Sequence changes in a minibinder against Si:ch1073-126c3.2

The target was Si:ch1073-126c3.2, from Cypriniformes.

Target sequence (possibly one domain of the protein): MESATIGRKWKQLLLFAFLSTLTHGQSHSSCLPADFSFDQLDKQLQNIKNCLETVSDNWTSYQHGNILNQLQALTDIIQRQDNKAFQKLLPENCPAPAVPENGGLLCLSVKDKIYCKPMCNAGYDFNFLRRSRLFEECSTATKHTWTTQYIGGNRLAICNKSHIAVSGAPSAYFPQGEDCHITKSNEQLTQNITNIFKSELAKVETTESESTKLLCGNINN

Starting binder sequence: LTEDDKKLVAFVDKLDDDAAKAKTKEQVAGLLMDIVLFAAEYPQYAKKLSDFYEQLLEIYKRL

Structure prediction before any mutation:
């Protein structure tokens, strides 16, 4: 255990030293070339993913740990940017809603209101009746609190493992093979569920929605 | 889906519709009884039905 602790401190010191030399020797340089695009990054990540299983099989435990740590840091950066984008949809004084594990929230902003529709992944069901209660609201009319049946606070729904999905409306479940994370990475899938939610919302909201955001919860198999 | 699962789906669909329309303690008390009777007949769903019962009991208390 002492060598592992020493190894972490040594790696932290090396990272700090490396960053210091980068900022000193690369003063005012951008992080990426000026012409580096999202499409280039996406393609390179796909290429890395396609060969990573084979290449990494021969890596040492240290090399596995190093890459895992860097991947986690990159994930955290992107997640923070995604959360920032969602914060722009929240009305002032509305708390961020808790995103259900094994599911997600599809949110639409309309002027000074936000509506969020809880959804569960295939193989999960809501822990309470929601068949006629499709979404929740936070706005001035709700005194900047979420309309959360009796769950309370900012938790809008809970997705529990279940072989049968009966508690929610049919549109409140991601199809098999298209869980929240898969849907979020696919523009057509996200647009499909967004169009359904817009039609459902139109029954109670006459103003057209301005922005949409899909939030996905963690998956715990 | 099993035949019992199909009966659960039909029961829950009607329960949700009736709960959305309920305006009196008497109406909600009737729904609470319906849950108890269904759970007695289909005890394999007791956990899921108890969750619905607690949900409706909170509504009953607020009316």
């Amino acid at each position: 255990m002492e060598s592992a602790t020493i190894g972490r401190k040594w790696k932290q010191l090396l990272l700090f030293a490396f960053l210091s030399t980068l900022t000193h020797g690369q003063s005012h340089s951008s992080c990426l070339p000026a012409d580096f695009s999202f499409d280039q990054l996406d393609k390179q990540l796909q290429n890395i993913k396609n060969c990573l299983e084979t290449v990494s099989d021969n890596w040492t435990s240290y090399q596995h740990g190093n890459i895992l740590n860097q991947l986690q840091a990159l994930t955290d950066i992107i997640q923070r940017q995604d959360n920032k984008a969602f914060q722009k949809l929240l009305p002032e004084n509305c708390p961020a809603p808790a995103v259900p594990e094994n599911g997600g929230l599809l949110c639409l902003s309309v002027k000074d209101k936000i509506y969020c529709k809880p959804m569960c992944n295939a193989g999960y069901d809501f822990n309470f009746l929601r068949r006629s209660r499709l979404f929740e609201e936070c706005s001035t009319a709700t005194k900047h609190t979420w309309t959360t049946q009796y769950i309370g606070g900012n938790r809008l729904a809970i997705c529990n493992k279940s072989h049968i999905a009966v508690s929610g409306a049919p549109s409140a479940y991601f199809p098999q093979g298209e869980d929240c994370h898969i849907t979020k990475s696919n523009e057509q899938l996200t647009q499909n569920i967004t169009n359904i939610f817009k039609s459902e919302l139109a029954k109670v909201e006459t103003t057209e929605s301005e922005s949409t955001k899909l939030l996905c919860g963690n998956i715990n198999n | 889906l099993t035949e019992d699962d199909k009966k659960l789906v039909a029961f829950v669909d009607k329960l949700d519709d009736d709960a959305a329309k309920a305006k009196t303690k008497e109406q909600v008390a009737g729904l609470l009884m319906d849950i108890v009777l269904f759970a007695a007949e289909y005890p394999q769903y007791a956990k899921k039905l108890s969750d619905f019962y607690e949900q409706l009991l909170e509504i009953y208390k607020r009316l």

All structures, and all effects on binding judged by comparing them, were computational predictions rather than measurements.

Round 1. Here A19L, L37A and E58N, one change in each of the binder's three helices, together raised predicted binding over the starting design. In helix 1, Leu19 grazed target Leu129, where alanine had made no lasting contact. Position 37 in helix 2 stayed out of the interface, and Asn58 in helix 3 lay against target Tyr150 as the glutamate had. Binder Asp16 lost its hydrogen bond to the backbone of target Arg131. These small shifts did not explain the gain, and no single change could be credited. The variant became the template, the design on which further changes were made.

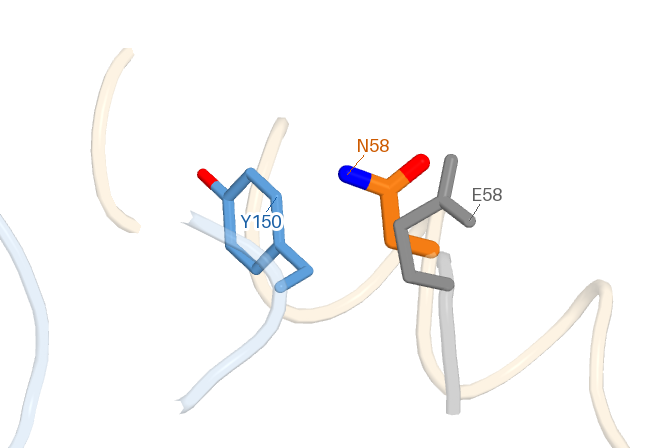
E58N beside target Tyr150, with the old side chain in gray, the new one in orange and the target in blue. The close-ups each come from a single predicted structure, whose polar contacts are dashed; the text goes by what most predictions agree on, which may be fewer bonds.

Round 2. V9W and L15W were introduced in helix 1, and predicted affinity for the target worsened sharply. In the template, Val9 had rested on target Val166 and Leu15 on target Leu129. With two tryptophans, the binder could no longer be placed reliably on the target. The indole rings may have been too bulky for these aliphatic contacts, although their separate effects were unknown. Neither change was kept.

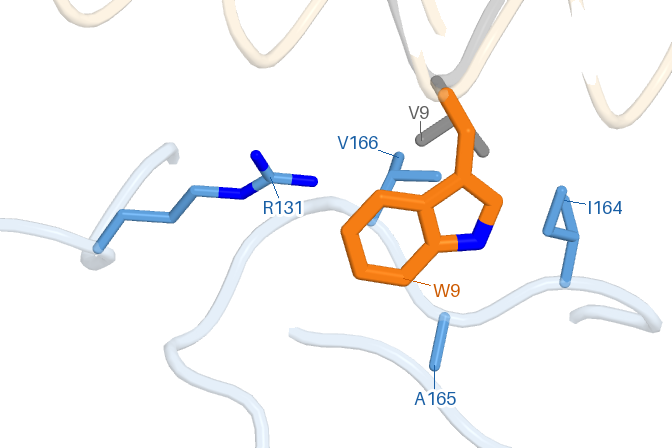
V9W with target Arg131, Ile164, Ala165 and Val166.

Round 3. When the binder underwent L1M, its complex with the target was predicted to form about as readily as the template's. Leu1, in the N-terminal loop, had packed against target Ile164, whereas methionine only brushed it. Loosening this contact had no evident cost, which suggested that it contributed little. The template retained Leu1.

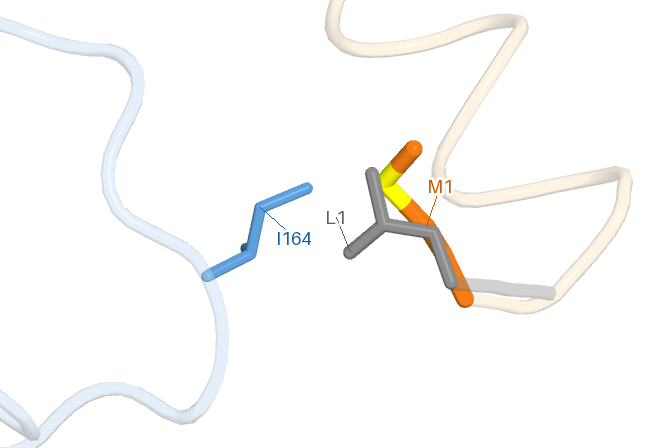
L1M beside target Ile164.

Round 4. Computationally, the binder carrying L19I, E54M and L56E bound less favorably than the template. Ile19 in helix 1 skimmed target Leu129 much as leucine had, and positions 54 and 56 in helix 3 made no persistent target contact before or after. The contacts thus left the loss unexplained. A charge in place of Leu56, or a β-branched residue within helix 1, might have unsettled the binder's own fold. All three changes were dropped.

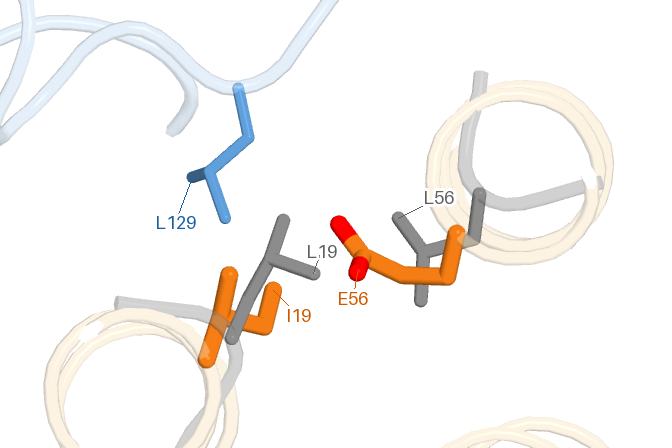
L19I and L56E with target Leu129.

Round 5. The change F52D, in helix 3, was predicted to destabilize binding. The phenyl ring had lain against target Phe128, Leu129 and Ser167, and of these aspartate reached only Leu129. Binder Lys48 also lost its packing against target Val166, and binder Gln55 against target Leu129. New contacts did not compensate: binder Asp13 leaned on target Arg131, while binder Lys48 and Asp51 hydrogen-bonded to the target's Ile164 backbone and Asn160, respectively. A short, charged side chain was probably ill suited to this largely nonpolar patch, and Phe52 was retained.

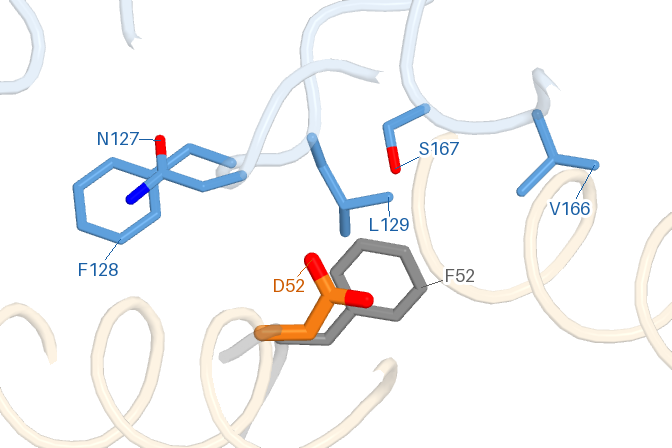
F52D with target Asn127, Phe128, Leu129, Val166 and Ser167.

Round 6. With N58F, the modelled binder appeared to hold the target about as tightly as the template did. Asn58 in helix 3 had touched target Tyr150, and phenylalanine kept that contact while extending to target Gln149. The broader contact brought no clear benefit, suggesting that this site had little need of an aromatic ring. The change was not adopted.

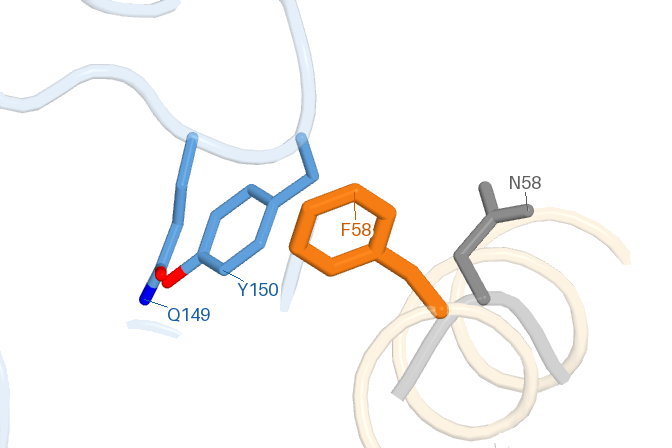
N58F beside target Gln149 and Tyr150.

Round 7. Here D13H, in helix 1, greatly raised predicted binding. Asp13 had formed a salt bridge with target Arg131, whereas histidine both hydrogen-bonded to the arginine and packed against it. Binder Asp16 regained its hydrogen bond to the backbone of the same arginine, and binder Phe52 reached target Asn127, although binder Leu1 and Leu8 came away from target Ile164. An imidazole offers both a flat face and a hydrogen-bonding nitrogen, and is easier to remove from water than a carboxylate, which may be why it outperformed the charge pair. This variant became the template.

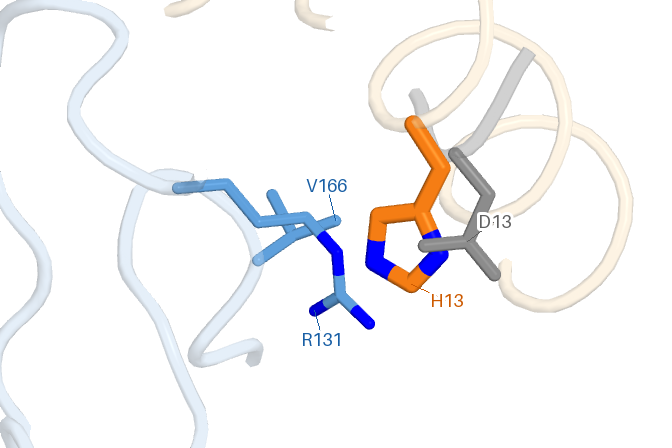
D13H with target Arg131 and Val166.

Round 8. L1M was introduced again, now alongside His13, and predicted affinity was essentially maintained. Neither leucine nor methionine held a stable contact with the target in this background, consistent with a minor role for the binder's N-terminus. The template was unchanged.

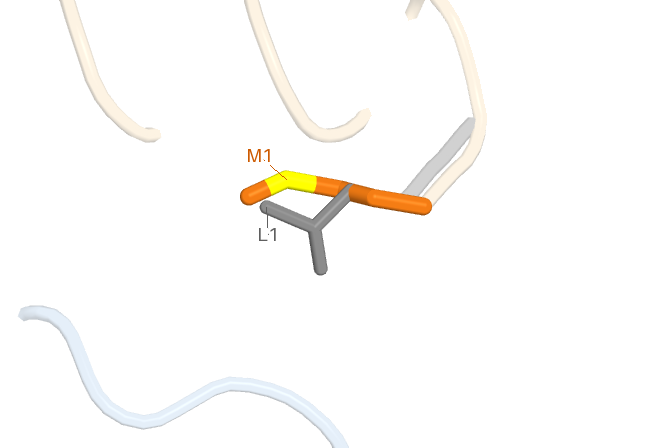
L1M, with no target residue near enough to be drawn.

Round 9. When the binder underwent V12L, the complex was expected to form less readily. Val12 in helix 1 had sat against target Val166, and leucine touched both that residue and target Leu129. The added contact therefore did not mean a better fit. The longer side chain may have crowded a space that valine already filled adequately. Val12 was kept.

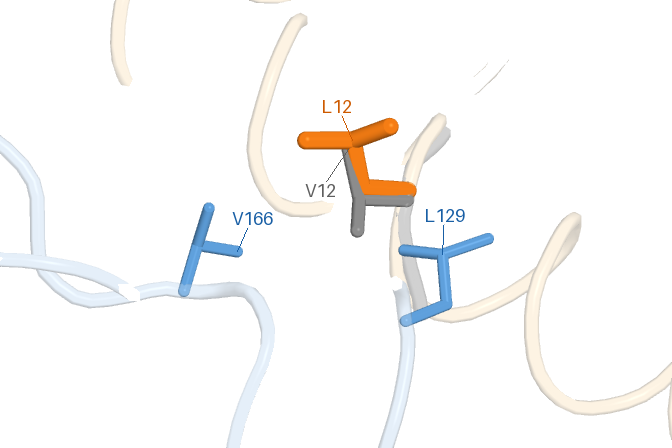
V12L with target Leu129 and Val166.

Round 10. Computationally, the binder carrying D5L, L15F and L19K, all in helix 1, bound far less favorably than the template. Asp5 had hydrogen-bonded to target His163 and lain against target Ile164, while Leu15 and, marginally, Leu19 had touched target Leu129. No dependable arrangement of the new complex emerged, so its contacts could not be assessed. Loss of the hydrogen-bonding group at position 5, extra bulk at 15 and a charge at 19 near a nonpolar residue were all plausible causes. The set was discarded.

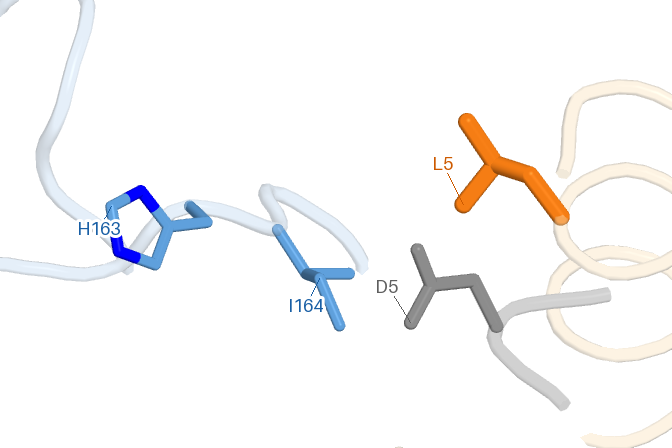
D5L beside target His163 and Ile164.

Round 11. The change F52W was predicted to be destabilizing for binding. Like phenylalanine, tryptophan packed against target Phe128 and Leu129, but it exchanged target Asn127 for Val166 and met target Ser167 through a hydrogen bond. Binder Leu1 and Lys48 gained contacts with target Ile164, and binder Asp51 with target Phe128. In helix 1, however, Val9 left target Val166, and Asp16 lost both its packing against target Leu129 and its bond to the target's Arg131 backbone. The larger ring seemed to be accommodated at the expense of these contacts. The template kept Phe52.

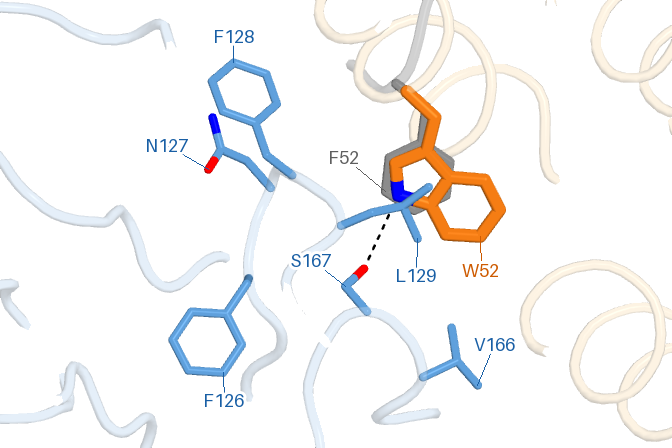
F52W with target Asn127, Phe128, Leu129, Val166 and Ser167.

Round 12. With D51A and F52N in helix 3, the modelled binder appeared to bind much less tightly. Ala51 still touched target Asn127 but lacked the aspartate's hydrogen bond to target Asn160. Asn52 retained target Leu129 while losing Asn127, Phe128 and Ser167, and binder Asp5 no longer bonded to target His163. Removing a polar link and an aromatic surface side by side probably compounded the loss, but their shares could not be separated. Neither change was carried forward.

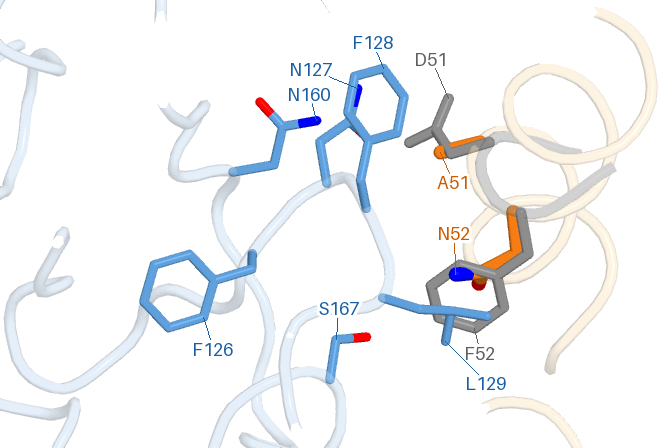
D51A and F52N with target Asn127, Phe128, Leu129, Asn160 and Ser167.

Round 13. Here L1M and L56A together raised predicted binding. Met1 lightly touched target Ile164, and Ala56 in helix 3 gave up the leucine's glancing contact with target Leu129. Binder Lys48 gained a hydrogen bond to the target's Ile164 backbone and binder Glu54 settled against target Phe128, while binder Phe52 withdrew from target Phe128 and Ser167. Because L1M alone had been neutral on this template, L56A was the likelier source of the gain, alone or in concert with Met1. The smaller residue may have let helix 3 sit differently. Both changes entered the template.

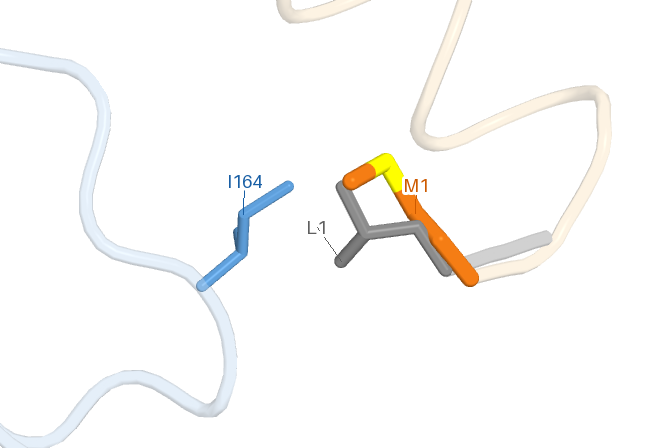
L1M beside target Ile164.

Round 14. D51L was introduced in helix 3, and predicted affinity worsened. Leucine preserved the packing against target Asn127 but could not reproduce the aspartate's hydrogen bond to target Asn160. As the two side chains have similar branched shapes, the result pointed to the polar group as the useful feature. Asp51 was retained.

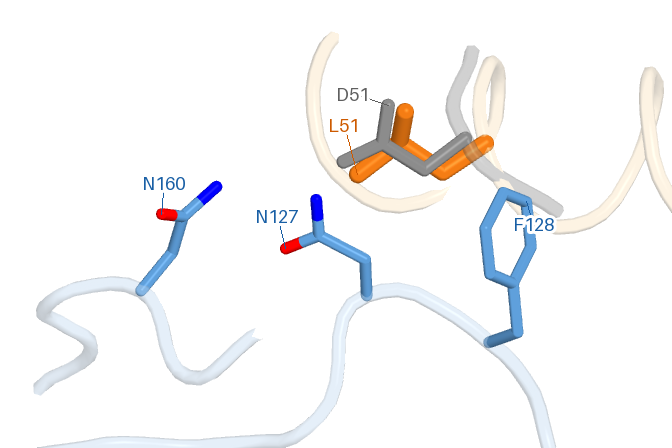
D51L with target Asn127, Phe128 and Asn160.

Round 15. The changes A10E, D34G and D51N were together predicted to destabilize binding. Positions 10 in helix 1 and 34 in helix 2 had no sustained target contact in either form. Asn51 stayed against target Asn127 but, although polar, did not bond to target Asn160. The Lys48 and Glu54 contacts that the binder had gained in round 13 disappeared, and its Phe52 returned to target Phe128 and Ser167. The loss fitted a preference for aspartate at position 51, though glycine might also have weakened helix 2. The template was left as it was.

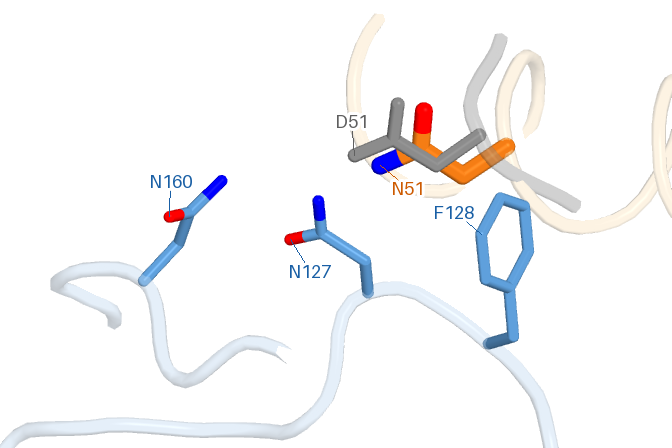
D51N with target Asn127, Phe128 and Asn160.

The best design was that of round 13, which carried L1M, D13H, A19L, L37A, L56A and E58N. Its interface was modelled with confidence, and it was predicted to bind far better than the starting design.

Final binder sequence: MTEDDKKLVAFVHKLDDDLAKAKTKEQVAGLLMDIVAFAAEYPQYAKKLSDFYEQALNIYKRL

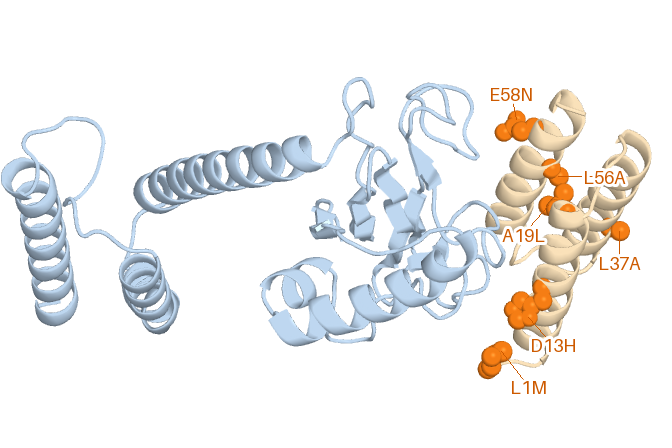
The final complex, with the target in pale blue, the binder in pale orange and the side chains that differ from the start as orange spheres.

Overall, the predictions favored a binder that met this target with helices 1 and 3. In helix 1, the clearest preference was for histidine over aspartate at position 13, opposite target Arg131. Moderately sized aliphatic residues covered the nonpolar sites, with Val9 and Val12 on target Val166 and Leu15 on target Leu129. Binder Asp5 hydrogen-bonded to target His163, and binder Asp16 to target Arg131 and Ser132, although neither was varied alone.

In helix 3, the predictions favored aspartate at 51, bonded to target Asn160, and phenylalanine at 52, against target Leu129. Alanine was favored at 56, at least alongside Met1. Binder Lys48 paired with target Asp125, and binder Glu54 and Gln55 lay against target Phe128, but their individual contributions were untested. Positions 1 and 58 tolerated the replacements tried. The predictions disfavored leucine at 12, aspartate or tryptophan at 52, loss of the carboxylate at 51, and sets of changes that put aromatic bulk at 9 or 15. A larger side chain that reached more of the target was not enough to improve predicted binding.